Client: The target is the Excinuclease ABC C subunit domain protein from Cyanobacteriota.

Target sequence: MPTNDSDLQIQARRILDAIAFIPFEQCQPLTRGFETIPARPGIYAIRHRTDGLLYIGKTKSLRGRFSGGHKAFLWAWLDKYSAEDIRIAVQTISHWQNPALLLELEAIILRATEPPYNVQIPTEM

Starting minibinder sequence: SEEEEERELRRRMRAAGLSPERFRRGLRLFHEAVKEFQAQLPEFAGRLSPFELSMRLGDFVDEAHKKAGVKLTKAQLRVVLAEFLKQQ

Computed backbone of the complex, before any changes:
């Protein structure tokens, strides 16, 4: 169970700082190998250079989530985005085994940011 | 609910000027494009990034619509794509 509401808000803000609010230049470009993305549980953001935060998701493996593509990229195709303008930011989550906490953190983050592609795509992609 | 989702889909279709027949055709063409893309995937898998793979699938979608003579606006394609992704 989560500790208290202010504790959850602090944790959610730390995640947002790490994936949604860092400068685009600090986000990771997508490469074929994904060597820099850990194969660990975490939460991630898909970022656009000028249009900002596009999508937030969580996964059991950050590297595995992107190895076969991502359905949010079809939205990016429709929006005519270029590969050089799309990057990702990731944050590993050490307490993945606490699903109730993860769901509450995700809900806080999605409510605060409402990324456009999350409205159109199920969050468990 | 499913009925609420159906009502919302019809609302979005009307807002985009998308008839039910053109919606069904557009949706079927997305599925056909995926089949064609998967058939050719061994020829370019491993050479494209995840983003480039999605762009290539998008090219197959464009080609499928062109061959069928189905021209959808961007707004109409958004409605079709949203439903296609729900079915995946």
């Amino acid at each position: 169970m989560p500790t208290n509401d202010s504790d959850l808000q602090i944790q959610a803000r730390r995640i947002l700082d790490a994936i949604a609010f860092i400068p685009f230049e600090q986000c990771q470009p997508l490469t074929r190998g994904f060597e820099t993305i850990p194969a660990r549980p975490g939460i991630y953001a898909i970022r656009h250079r000028t249009d900002g935060l596009l999508y937030i998701g969580k996964t059991k493996s950050l590297r595995g989530r992107f190895s076969g593509g991502h359905k949010a990229f079809l939205w990016a195709w429709l929006d005519k985005y270029s590969a050089e303008d799309i990057r990702i930011a990731v944050q590993t989550i050490s307490h993945w085994q606490n699903p109730a906490l993860l769901l509450e953190l995700e809900a806080i983050i999605l409510r605060a940011t409402e990324p456009p592609y999350n409205v159109q795509i199920p969050t468990e992609m | 609910s499913e009925e609420e989702e159906e009502r919302e889909l019809r609302r979005r279709m009307r807002a985009a000027g998308l008839s039910p027949e053109r919606f069904r055709r557009g949706l079927r063409l997305f599925h056909e494009a995926v089949k064609e893309f998967q058939a050719q995937l061994p020829e370019f898998a491993g050479r494209l990034s995840p983003f480039e793979l999605s762009m290539r699938l998008g090219d197959f979608v464009d080609e499928a619509h062109k061959k069928a003579g189905v021209k959808l606006t961007k707004a109409q394609l958004r409605v079709v794509l949203a439903e296609f992704l729900k079915q995946q």

Consultant: All structures and effects here are computed predictions, with no experimental confirmation.

Client: What does L81F do? Binder L81, in helix 4, rests against target L74, W75 and L78.

Consultant: The predicted effect is strongly negative, so the starting design remains the parent. Phenylalanine keeps target L74 and W75 but loses L78, and binder A82 and L85 lose W75. The ring probably fits this hydrophobic patch poorly and displaces its neighbors.

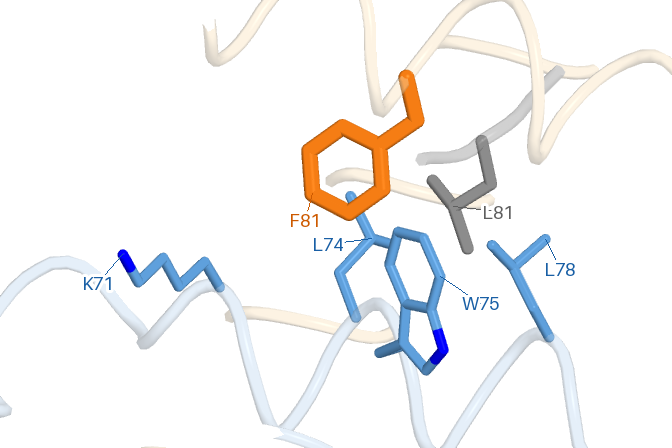
L81F, with the old side chain in gray, the new one in orange, and target K71, L74, W75 and L78 in blue. Throughout, dashed lines are the polar contacts of just the one model drawn; the discussion ignores those that don't recur across predictions.

Client: In helix 3, binder P50 touches target F34 and F66. How does P50I fare?

Consultant: It comes out behind in the prediction. Isoleucine adds target G69 and F73, but binder F30 loses target W77, and binder F51 trades target A76 for L30. Accommodating it may unsettle the surrounding packing.

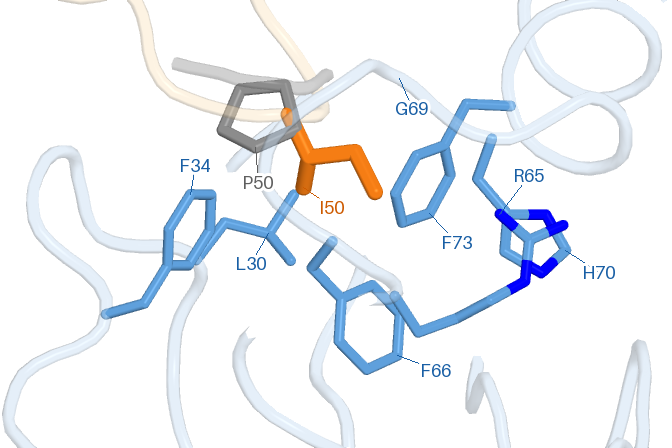
P50I with target F34, F66, G69 and F73.

Client: And V61L, where the helix 3 valine meets target W77?

Consultant: The modelled interface deteriorates. Leucine still touches W77, but binder F30 no longer does, suggesting that a longer side chain disturbs the fit around that tryptophan.

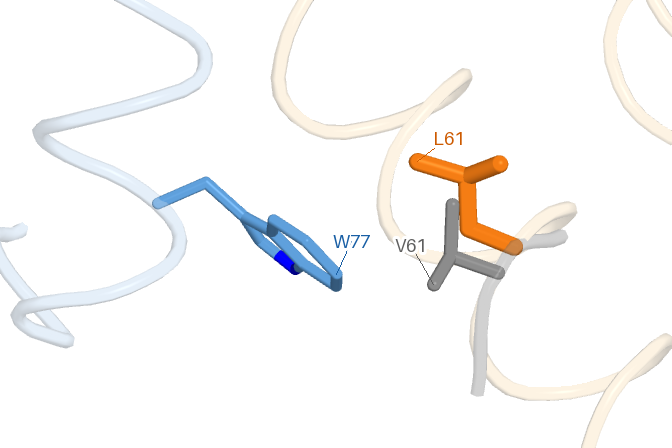
V61L beside target W77.

Client: Binder S49, in a loop, only grazes target L30, T31 and R32. What about S49Q?

Consultant: It is predicted to be neutral and is not kept. Glutamine settles against target T31 and binder F51 gains target L30, while binder F30 loses target W77. These changes may offset one another.

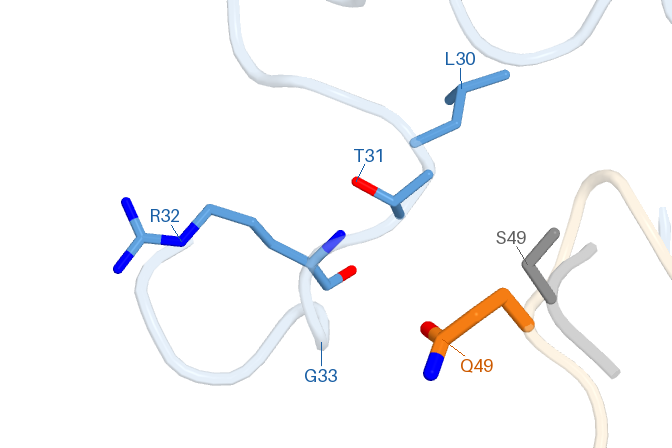
S49Q with target L30, T31 and R32.

Client: What if L81N replaces the leucine lying against target L74, W75 and L78?

Consultant: That is predicted to be severely damaging. Asparagine retains only W75, and binder F30 loses target W77. A short polar amide is probably poor cover for this nonpolar surface.

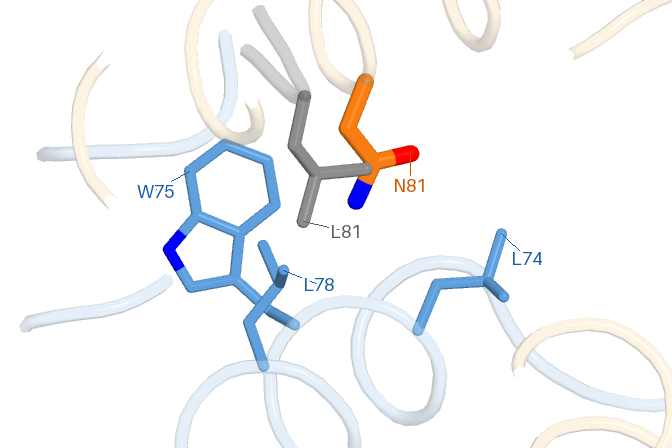
L81N with target L74, W75 and L78.

Client: How about P50R, at the proline next to target F34 and F66?

Consultant: The predicted effect is negative. Arginine lies along target S67, G68 and G69, hydrogen bonding to the S67 backbone, but leaves both phenylalanines. The new bond apparently cannot repay the lost nonpolar contact.

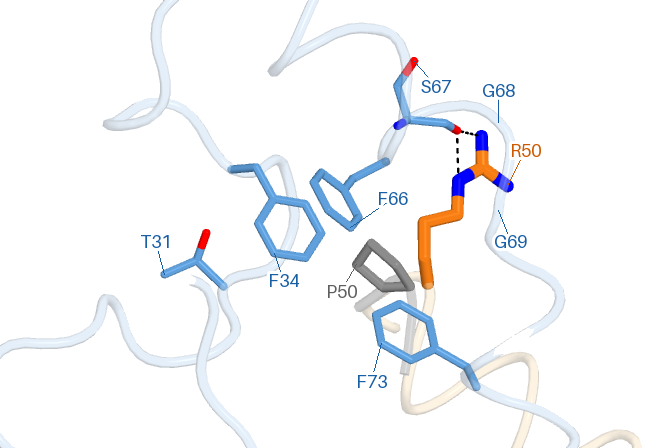
P50R with target F34, F66, S67, G68 and G69.

Client: Binder K74, in helix 4, touches target L78 and forms a salt bridge with D79. What happens with K74E?

Consultant: It is predicted to be tolerated, with little change, and the parent stays. Glutamate gives up both interactions and puts a negative charge near target D79, so that salt bridge seems to contribute little.

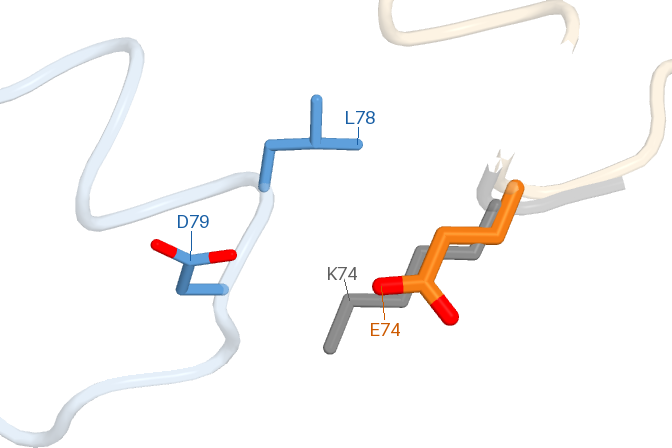
K74E with target L78 and D79.

Client: And S49T, at the loop serine that brushes target L30, T31 and R32?

Consultant: The modelled interface improves, and this variant becomes the parent. Threonine sits against T31 and R32, perhaps because its added methyl group fills a small gap. Binder F51 also gains target L30, but that happens in unfavorable variants too and is unlikely to explain the result alone.

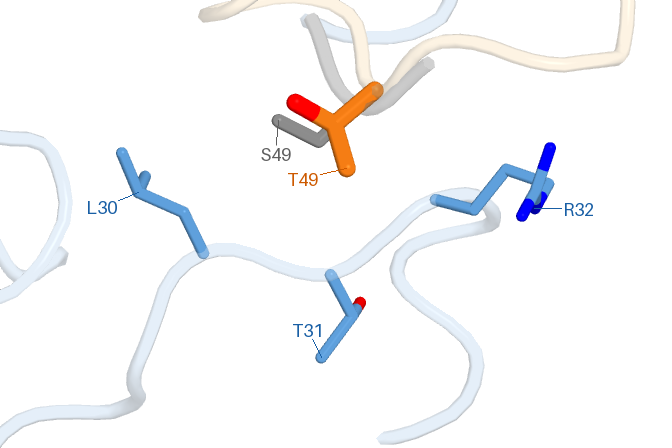
S49T with target L30, T31 and R32.

Client: Binder G46, in helix 2, makes a backbone hydrogen bond to target R32. What does G46P do?

Consultant: It comes out level with the S49T parent in the prediction and is not carried forward. The hydrogen bond persists, so the backbone here seems able to accept proline's constraint.

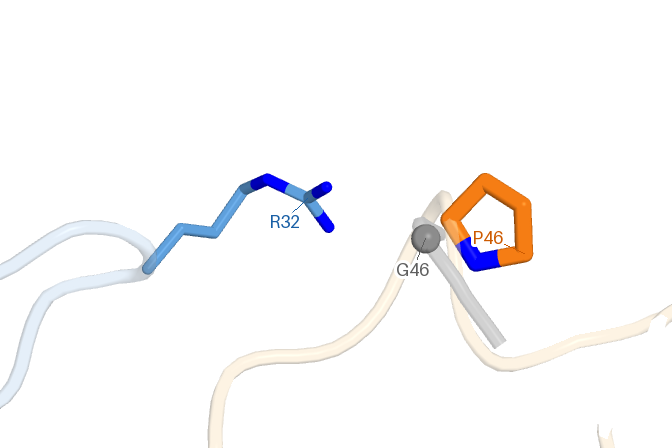
G46P beside target R32.

Client: What about D62H? That helix 3 aspartate makes only glancing contact with target W77.

Consultant: The mutation is predicted to be neutral, leaving the parent unchanged. Histidine also just skims W77, so the position is probably too peripheral for this swap to matter.

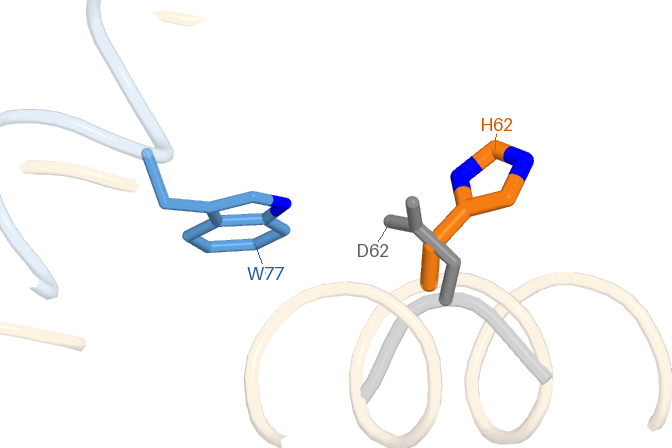
D62H beside target W77.

Client: In this parent, binder L81 contacts target L74 and W75. How does L81E compare?

Consultant: It falls far behind in the prediction. The variant cannot be placed reliably on the target, so its contacts are unknown. Burying a charge against leucine and tryptophan would plausibly be costly.

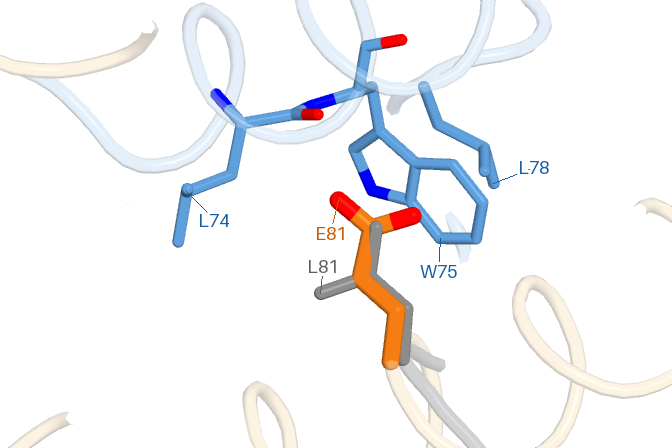
L81E laid onto the parent's pose, with target L74, W75 and L78.

Client: Binder P50 now touches target R32, F34, F66 and S67. What follows from P50Y?

Consultant: It is predicted to be highly deleterious. Tyrosine keeps F66 and S67 and hydrogen bonds to the S67 backbone, but loses R32 and F34, while binder F51 loses target A76. As with isoleucine and arginine, a larger side chain seems unable to reproduce proline's compact fit.

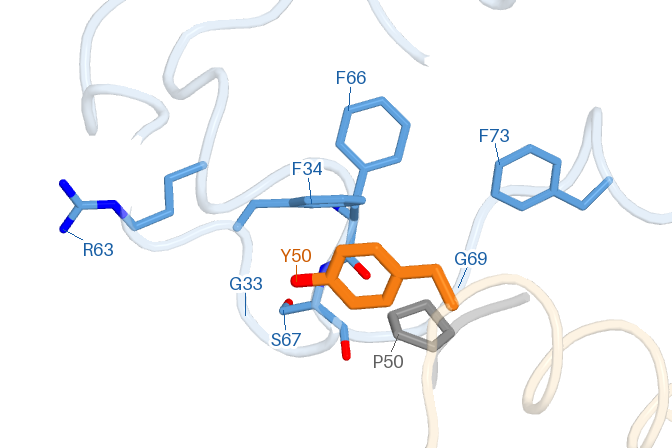
P50Y with target F34, F66 and S67.

Client: Binder M55, in helix 3, lies against target W77. And M55V?

Consultant: The modelled interface deteriorates sharply. Valine hardly reaches W77, and contacts gained elsewhere do not compensate. Methionine's length and flexibility are probably needed to cover the tryptophan ring.

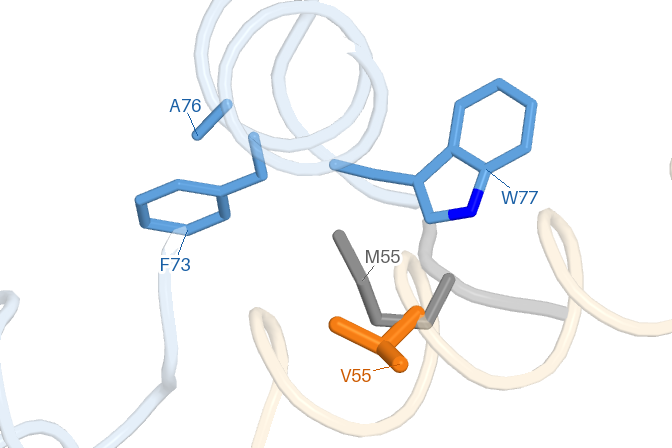
M55V with target F73, A76 and W77.

Client: What does F84M do? That helix 4 phenylalanine lightly touches target L74.

Consultant: Its predicted effect is strongly negative. Methionine makes no consistent target contact, binder L81 exchanges target W75 for W77, and binder F30 gains target L74. The lost direct contact explains little, but the ring may help position neighboring binder side chains.

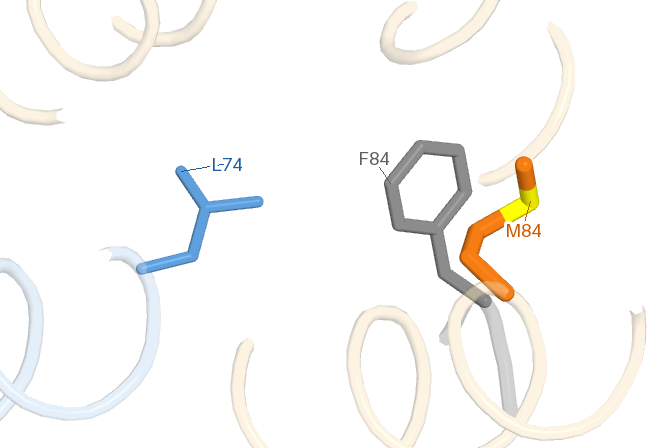
F84M with target L74.

Client: Binder G58, in helix 3, is just within reach of target L74 and W77. How about G58I?

Consultant: It is predicted to be very damaging. Isoleucine engages both residues, but binder F51 loses target A76 and S82, and binder G46 loses its hydrogen bond to target R32. Despite other gains, including a salt bridge from binder E52 to R32, the bulk probably stops the helix from seating properly.

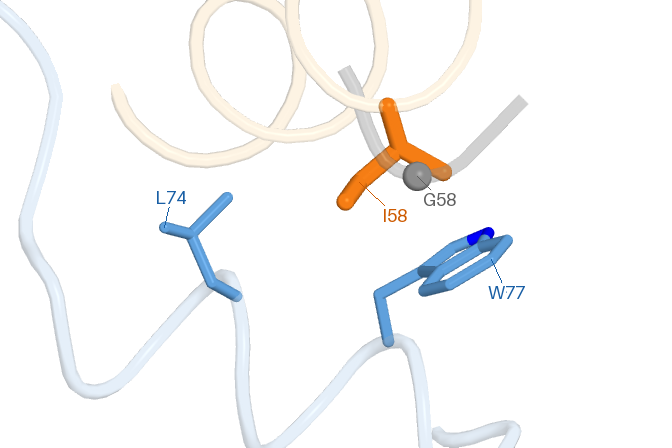
G58I with target L74 and W77.

Client: And F30L, where the binder's helix 2 phenylalanine meets target W77?

Consultant: This variant comes out far behind in the prediction. Leucine has no lasting contact with the target. Phenylalanine probably supplies the reach to W77 and may also support the binder's own core.

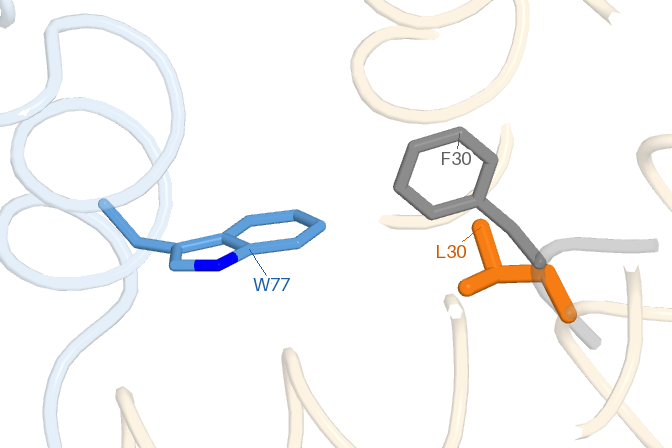
F30L with target W77.

Client: Binder F51, in helix 3, sits among target L30, F73, A76, S82, A83 and I86. What about F51M?

Consultant: It is predicted to be strongly deleterious. Methionine holds only F73, A83 and I86, and the hydrogen bond from binder G46 to target R32 disappears. The pocket appears to need a broad ring to fill it.

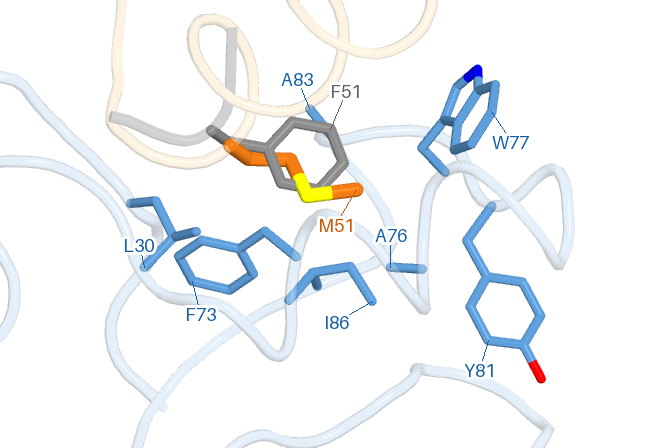
F51M with target L30, F73, A76, A83 and I86.

Client: What does L81Y do to the leucine's contacts with target L74 and W75?

Consultant: The modelled interface deteriorates greatly. Tyrosine keeps both and hydrogen bonds to the backbone of target K71, but the binder shifts. Binder G46, F51 and V61 lose their links to target R32, A76 and W77, respectively. Like phenylalanine, tyrosine seems too bulky here.

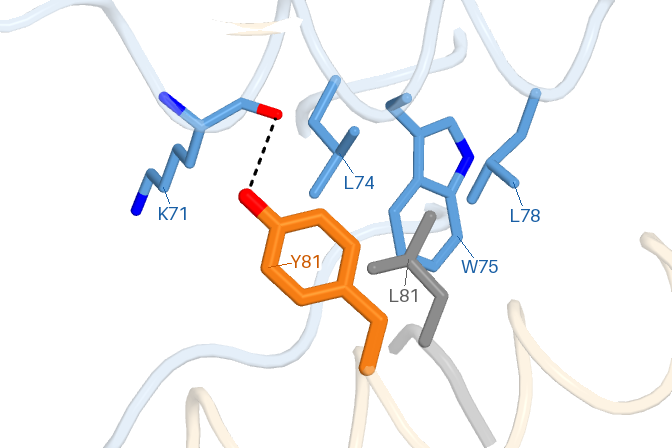
L81Y with target K71, L74, W75 and L78.

Client: Binder R12, in helix 1, has no persistent contact with the target. How does R12G fare?

Consultant: It is predicted to be advantageous and is carried forward. Glycine only grazes target I121, but binder E5 and E8 now meet target Q120, with E5 also making a backbone hydrogen bond. Binder F51 loses target L30. Removing the long arginine may let helix 1 approach the target's C-terminal loop.

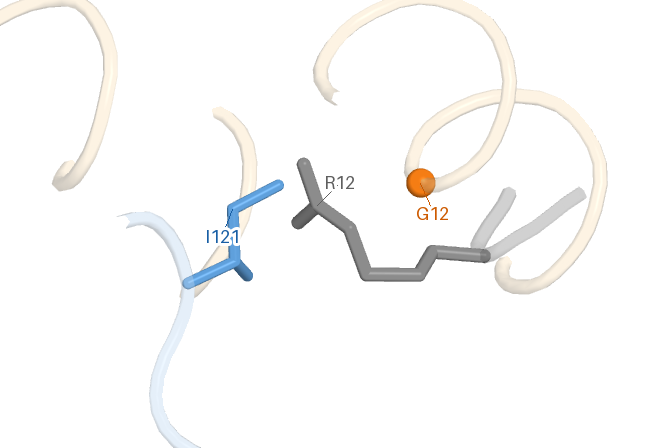
R12G with target I121.

Client: Which design is best overall?

Consultant: The one carrying S49T and R12G. It comes out far ahead of the starting design in the prediction, and its interface is modelled with confidence.

Final sequence: SEEEEERELRRGMRAAGLSPERFRRGLRLFHEAVKEFQAQLPEFAGRLTPFELSMRLGDFVDEAHKKAGVKLTKAQLRVVLAEFLKQQ

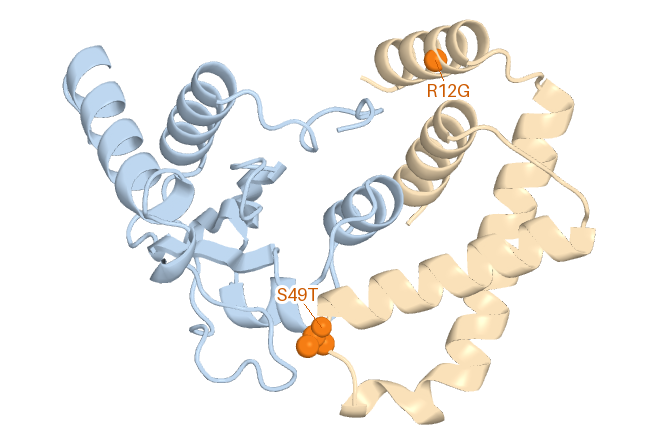
The final complex, with the target in pale blue, the binder in pale orange, and the changes S49T and R12G as orange spheres.

Client: So what does this target want from a binder?

Consultant: The predictions favor closely fitted hydrophobic side chains along the target helix spanning F73 to L78. Binder F51 supplies an aromatic ring for the pocket around target F73, A76, A83 and I86. Binder F30, M55 and V61 surround target W77, with a ring preferred at 30, a long flexible chain at 55 and a small branched one at 61. Against target L74 and W75, binder position 81 favors leucine over aromatic, polar or acidic replacements, and nearby binder F84 is best retained.

Elsewhere on the binder, they favor compact residues: threonine at 49, proline at 50, and glycine at 12 and 58. Charge seems to matter little at 62 and 74. They argue against trimming the large hydrophobic side chains or adding bulk at 50, 58, 61 or 81, even when that brings a new contact or hydrogen bond.